Student: What is the target, and where does the binder sit?

Tutor: It is a (2Fe-2S) ferredoxin domain-containing protein from Paenibacillus pinisoli, possibly just one domain of it. The binder, a nanobody, covers loops, strands and part of a helix, mostly toward the target's C-terminus.

Student: The target sequence is: MMDSLEKHVFICDGICCVKKGDAHEVIAAFREELKATGMAAKIKVSEVRCMSRCADAGSMVVYPEGVWYQGVSTDDVREIVQQHFIEDRPVQERVAYSLSEEGKFVRSPLFPSDETIV

The starting nanobody is: QVQLVESGGGLVQAGGSLRLSCAASGIISSIDQMGWYRQAPGKERELVAGIIIRSGKPYYADSVKGRFTISRDNAKNTVYLQMNSLKPEDTAVYYCAAEIYRRRLKYYWGQGTQVTVSS

Co-folded model of the target and the binder:
Amino acid sequence: MMDSLEKHVFICDGICCVKKGDAHEVIAAFREELKATGMAAKIKVSEVRCMSRCADAGSMVVYPEGVWYQGVSTDDVREIVQQHFIEDRPVQERVAYSLSEEGKFVRSPLFPSDETIV
Amino acid sequence: QVQLVESGGGLVQAGGSLRLSCAASGIISSIDQMGWYRQAPGKERELVAGIIIRSGKPYYADSVKGRFTISRDNAKNTVYLQMNSLKPEDTAVYYCAAEIYRRRLKYYWGQGTQVTVSS
Repeated sequence: MMDSLEKHVFICDGICCVKKGDAHEVIAAFREELKATGMAAKIKVSEVRCMSRCADAGSMVVYPEGVWYQGVSTDDVREIVQQHFIEDRPVQERVAYSLSEEGKFVRSPLFPSDETIV
Repeated sequence: QVQLVESGGGLVQAGGSLRLSCAASGIISSIDQMGWYRQAPGKERELVAGIIIRSGKPYYADSVKGRFTISRDNAKNTVYLQMNSLKPEDTAVYYCAAEIYRRRLKYYWGQGTQVTVSS
């Protein structure tokens, strides 16, 4: 039911995210972990072809808070579900951008340039 | 909801050292990152160093790598910035920041402490 949703997650399954990462495995792992933790009714997962963030391959966006993750792999799934989806605390090591209270997307200080991912 | 109190600023000769402290109080269990920013007159506030609270992972601006060290006292919710090999270009007001990611990213700022490096 849509009225029980707390978050809507968009996971890239475009060519860059499949070739540079393991997007299909990541998506499957998220769906499985949400089921296992009882969060499936609260967290909607949508697969999207491309969000134009190929430099941040392994891309995932969490609505409504506007957190954009980069480099998400199957190893990150349990941590993101537990820490972000259940505890409402984004996994700082994977955040590329966050939406501020002023309505601005703010680049993570861990990745100071949009064009440089080290 | 979060209050930050800085201390440790002052006047120091080039090549000298200072240690800044930032104590956090209030609803501190929600803090995701703490760090230091600085602002010189006529310039934008810029990152100096930060630390991810949950993992303890530090990060630094390129201009201070190897000279500054950020650390955290887990027992006191206090973050320190050890500033070594200070240069006149390090002169600025240094602000402690706390970052909270609930629905939106929110910054909490201290009042700032002046660091002046004389040649």

How should I read the results?

Tutor: Every structure here, and every gain, loss or tie, is computed rather than measured. Numbering is sequential along each chain, with no antibody scheme. Each variant is compared with the working design, the best so far, and swaps are always in the binder.

Student: What does R54S do in CDR2?

Tutor: It is predicted to be damaging. Binder R54 lies against target Q83 and forms a salt bridge with E87, though it also sits near the positive R89. Serine has neither the reach nor the charge for that bridge, and the variant has no reliable placement on the target.

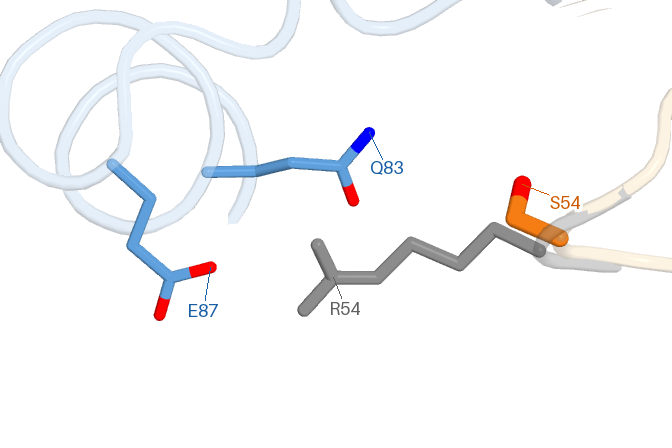
R54S near target Q83 and E87, with the old side chain gray, the new one orange and target residues blue. Each close-up shows one of several predicted models, with close polar atoms joined by dashes; a bond that most other predictions lack is treated as absent in the text.

Student: And R54K together with L105D in CDR3?

Tutor: Computed binding goes down sharply. Binder L105 rests on target S98 and V106, and its backbone hydrogen-bonds to the backbone of target L99 and E101. Aspartate would put a charge against the valine, while lysine at 54 stays positive with a different tip. The complex is too uncertain to show new contacts, and either swap could be responsible.

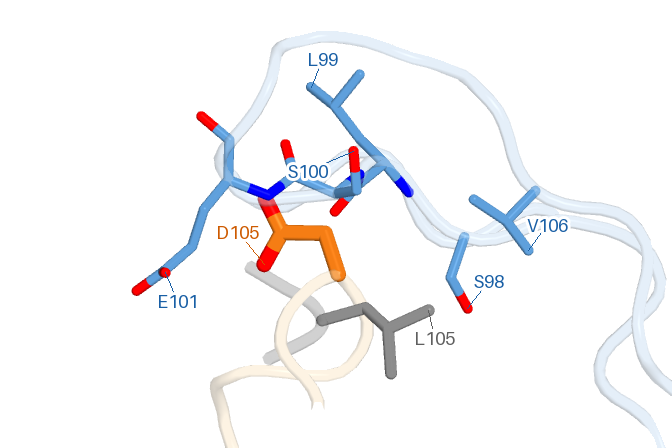
L105D, overlaid on the earlier pose, with target S98, L99, S100, E101 and V106.

Student: What about I52T in CDR2 with L105G?

Tutor: That variant is far less likely to bind, by the model, and finds no dependable pose. Binder I52 nestles against target Q92, E93 and L110. Threonine is smaller and more polar, and glycine removes the side chain at 105, so two nonpolar contacts probably suffer together.

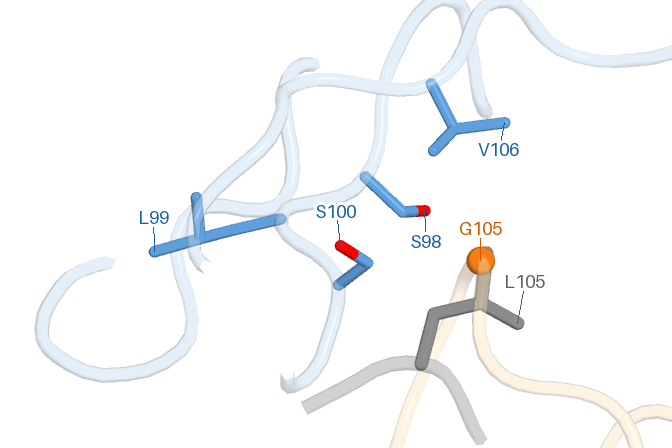
L105G, overlaid on the earlier pose, with target S98, L99, S100 and V106.

Student: How does R54Q fare?

Tutor: It is disfavored by the calculation, and its placement is uncertain. Glutamine is longer than serine and can hydrogen-bond, but cannot form a salt bridge with target E87. Together with R54S, this suggests that polarity alone is not enough here.

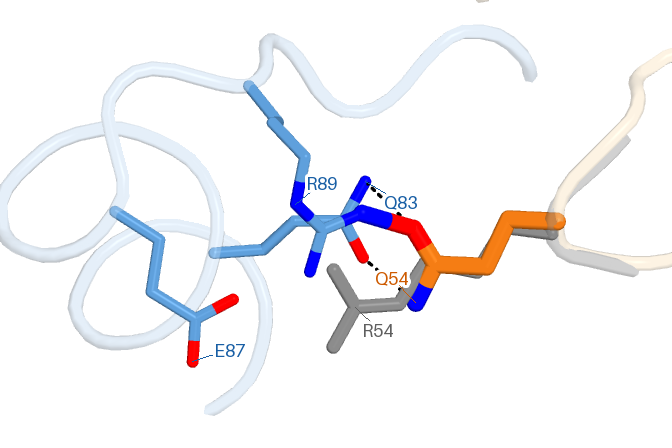
R54Q with target Q83, E87 and R89.

Student: Suppose CDR3 takes Y101T and L105K.

Tutor: The pair is predicted to be very damaging. Binder Y101 lies on target P90 and S98, and threonine offers much less surface. Lysine brings a charge to where leucine meets target V106. No trustworthy pose emerges, and the two effects cannot be separated.

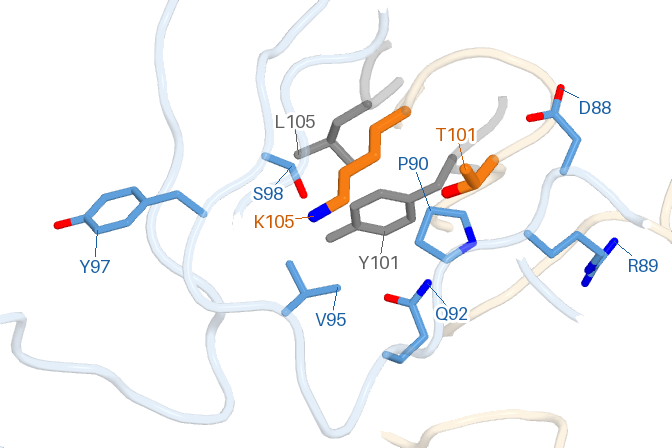
L105K and Y101T, overlaid on the earlier pose, with target D88, R89, P90, Q92, V95, Y97 and S98.

Student: And S29T in CDR1 with Y101L?

Tutor: Computed binding goes down, with no settled pose. Binder S29 only grazes target R89, so I suspect the loss of the flat ring against target P90, which leucine cannot reproduce. This variant does not isolate that swap, though. The starting sequence remains the working design.

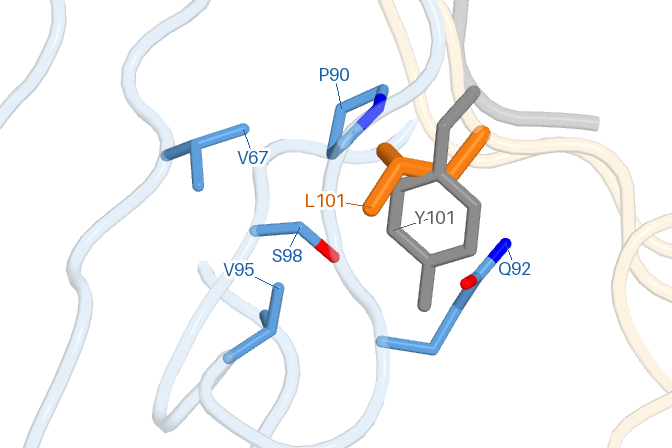
Y101L with target V67, P90, Q92, V95 and S98.

Student: What happens with E99L in CDR3?

Tutor: It is predicted to be advantageous. The binder's glutamate has no consistent partner, whereas leucine reaches target P109, which binder Y59 and framework L47 already touch. Completing that nonpolar cluster plausibly outweighs the contact lost between binder L105 and target S98. E99L enters the working design.

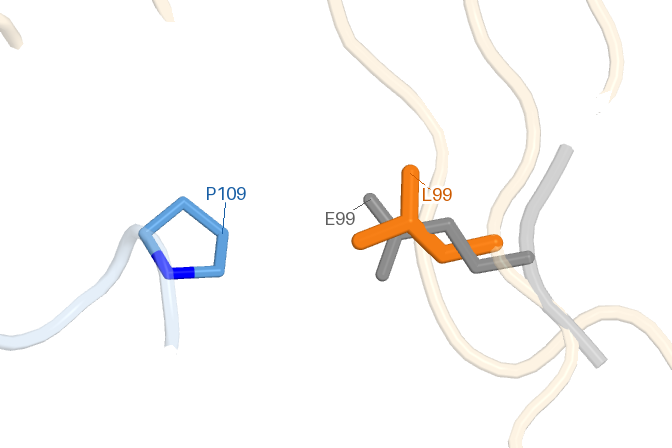
E99L with target P109.

Student: What does R54S do on this background?

Tutor: The calculation disfavors it here too. Arginine hydrogen-bonds to target Q83 and pairs with E87, while serine holds on to nothing. Binder S29 and S55 also lose their hydrogen bonds to target R89 and E93, although binder L105 regains target S98. The arginine may help seat its neighbors.

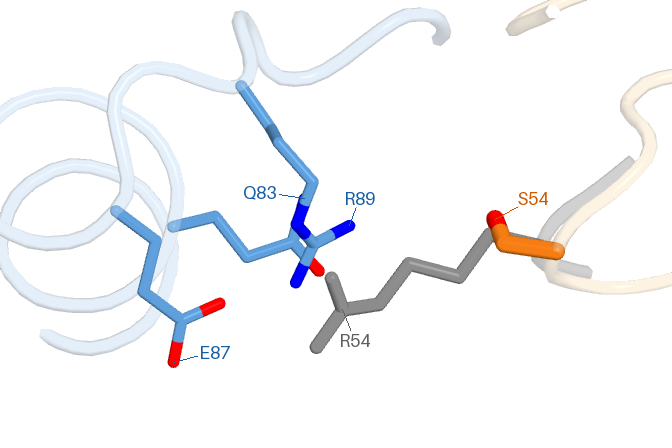
R54S with target Q83, E87 and R89.

Student: And Y101V alone?

Tutor: This variant is less likely to bind, by the model. Tyrosine now spans target P90, Q92, V95 and S98, and valine keeps only P90 and Q92. Binder L105 picks up S98, but that apparently cannot make up for the ring's coverage.

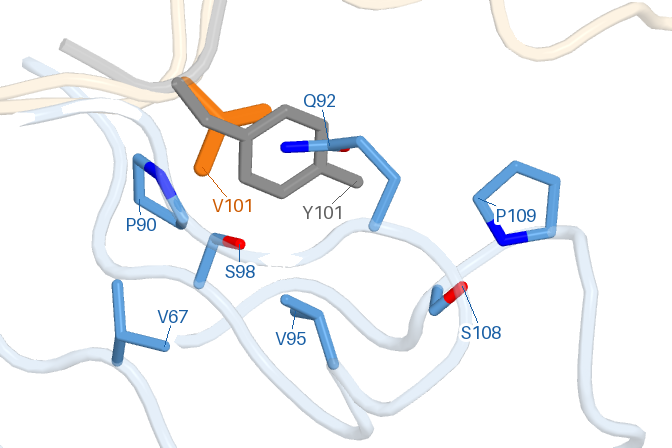
Y101V with target V67, P90, Q92, V95, S98, S108 and P109.

Student: What about S29P in CDR1 with R103P in CDR3?

Tutor: Computed binding goes up, and both join the working design. Their own contacts do not explain it: position 29 loses a backbone hydrogen bond to target R89, and 103 only brushes target E65 before and after. However, binder R102 now touches target E65 and forms a salt bridge with D88, despite nearing the positive K7. Proline restricts the backbone, so P103 may orient its neighbor, but neither swap can take sole credit.

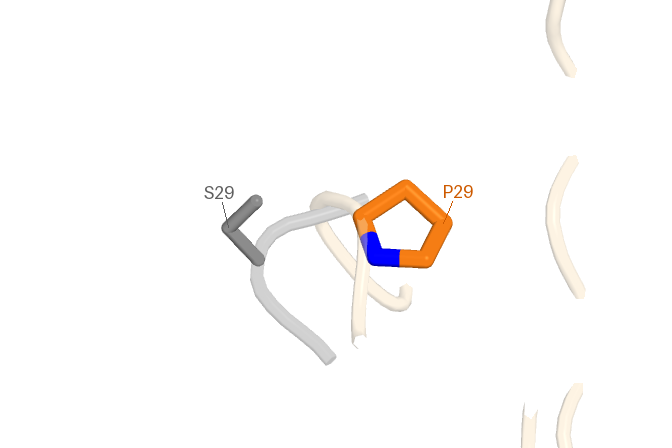
S29P, with the old binder overlaid on the new pose and no target residue near enough to draw.

Student: How does S30W in CDR1 turn out?

Tutor: It is predicted to be tolerated, with essentially no change. Serine touches target R89, while the much larger tryptophan finds no lasting contact. That touch seems to matter little, and the working design keeps serine.

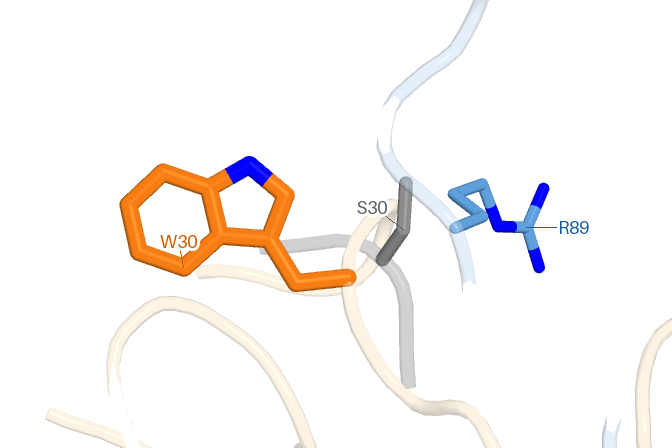
S30W with target R89.

Student: And K57N in CDR2?

Tutor: Computed binding stays about level, so the swap is not kept. Lysine hardly reaches target E93, and asparagine hydrogen-bonds to it. The new bond may simply replace a loose charge attraction, or the bonds both groups could make with water.

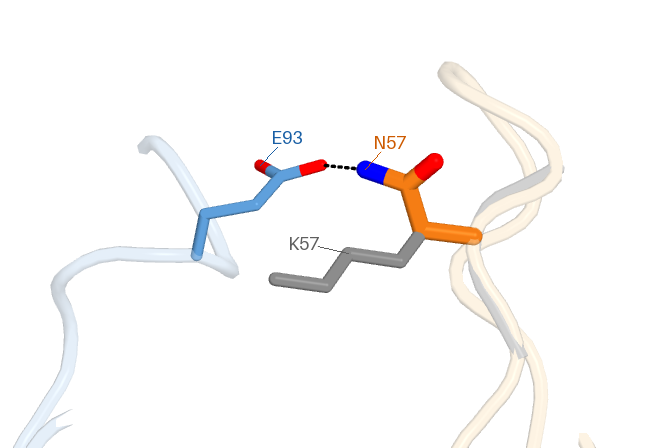
K57N with target E93.

Student: What about Y59G in CDR2 with L105W?

Tutor: The calculation strongly disfavors the pair and gives no credible pose. Glycine removes the ring that covers target P109 and L110. Tryptophan may be too bulky where leucine fits against target S98, S100 and V106. Either could account for the drop.

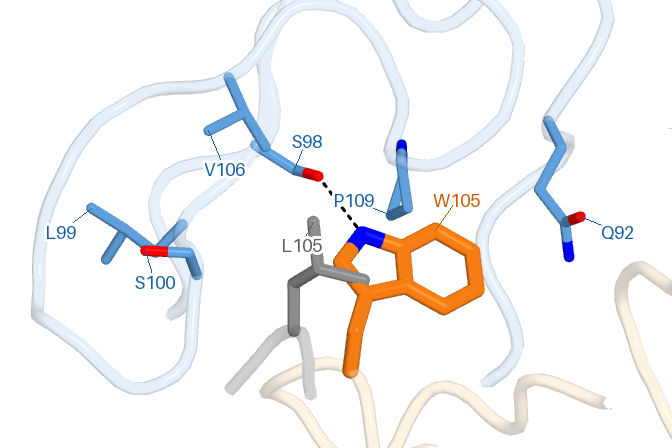
L105W with target Q92, S98, L99, S100, V106 and P109.

Student: What if L99E and P103R restore those starting residues?

Tutor: Computed binding goes down a long way. Glutamate gives up leucine's contact with target P109. Position 103 still just skims target E65, but binder R102 stops packing against target E65 and D88. That fits the idea that P103 positions R102, though the swaps act together here. P29 is still present and does not preserve the gain by itself.

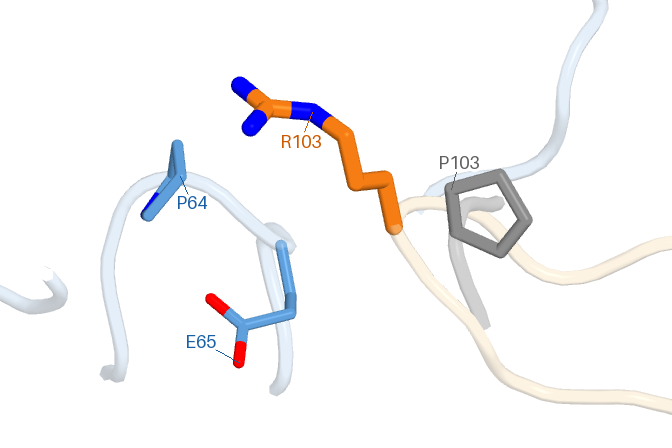
P103R with target P64 and E65.

Student: And I52G with Y101F?

Tutor: This variant is much less likely to bind, by the model, and cannot be placed with confidence. Glycine strips away the side chain lying on target Q92, E93 and L110. Phenylalanine keeps the ring that meets target P90, Q92 and S98, losing only the hydroxyl. I52G is the likelier cause, but phenylalanine's own effect is unknown.

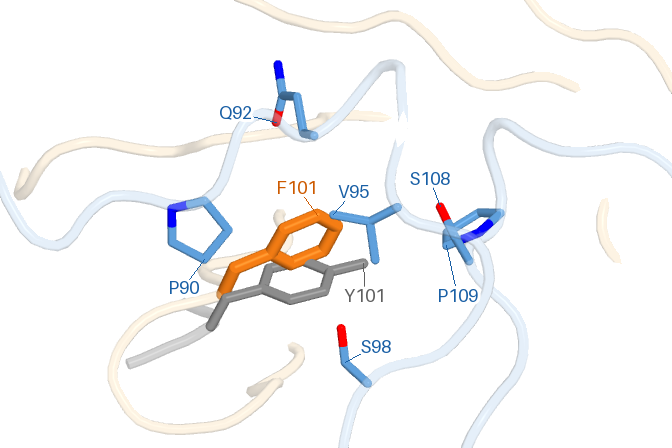
Y101F with target P90, Q92, V95, S98, S108 and P109.

Student: How does Y101V behave with the prolines present?

Tutor: It is again predicted to be damaging. Tyrosine covers target P90, Q92 and S98, while valine touches only P90. On both backgrounds, a short hydrophobic side chain seems unable to span this surface.

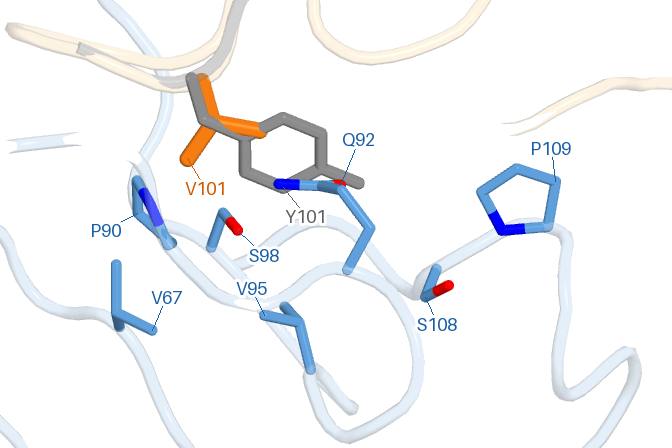
Y101V with target V67, P90, Q92, V95, S98, S108 and P109.

Student: What does Y107N do in CDR3?

Tutor: It is disfavored by the calculation. Tyrosine only lightly touches target V106 and P109, and asparagine makes no stable contact. So small a loss hardly explains the result. The ring might also support the binder's own loop.

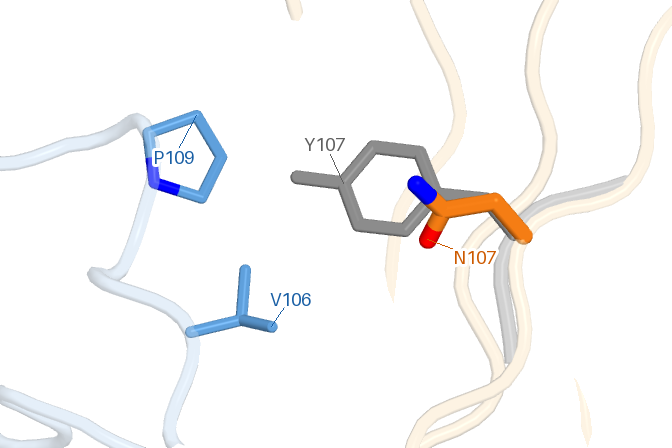
Y107N with target V106 and P109.

Student: And R102K, also in CDR3?

Tutor: Computed binding goes down. Arginine forms salt bridges with target E65 and D88 and leans on P90. Lysine keeps only D88, and escaping the nearby target K7 does not compensate. Arginine's broad guanidinium group can probably span both acids in a way that lysine's amine cannot.

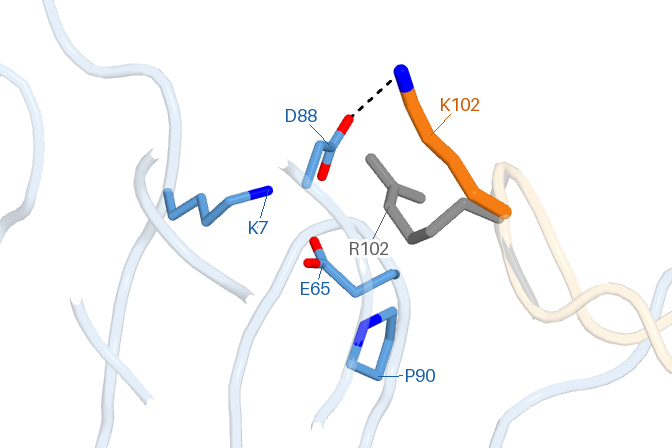
R102K with target K7, E65, D88 and P90.

Student: Which design is best overall?

Tutor: The one carrying S29P, E99L and R103P. It is far more likely to bind than the start, by the model, and its predicted interface is confident.

Its sequence is: QVQLVESGGGLVQAGGSLRLSCAASGIIPSIDQMGWYRQAPGKERELVAGIIIRSGKPYYADSVKGRFTISRDNAKNTVYLQMNSLKPEDTAVYYCAALIYRPRLKYYWGQGTQVTVSS

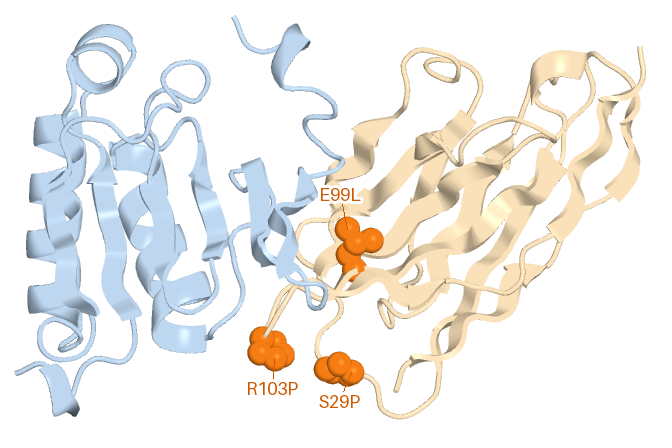
The final complex, with the target pale blue, the binder pale orange and side chains that differ from the start as orange spheres.

Student: So what does this target want from a binder?

Tutor: The predictions favor nonpolar cover for target P109, with leucine at binder 99 alongside L47 and Y59, and a broad tyrosine at 101 across target P90, Q92 and S98. They favor arginine at 54 for target Q83 and E87, and at 102 for target E65 and D88, perhaps held in place by proline at 103.

They also support keeping binder I52, Y59 and L105, with L105's backbone paired to target L99 and E101, although those positions change only in double swaps. Binder D32 and K106 form salt bridges with target R89 and E101, but their importance is untested.

The calculations argue against short or neutral replacements at binder 54, valine at 101, lysine at 102, asparagine at 107 and glutamate at 99. Tryptophan at 30 or an added hydrogen bond at 57 brings no predicted gain.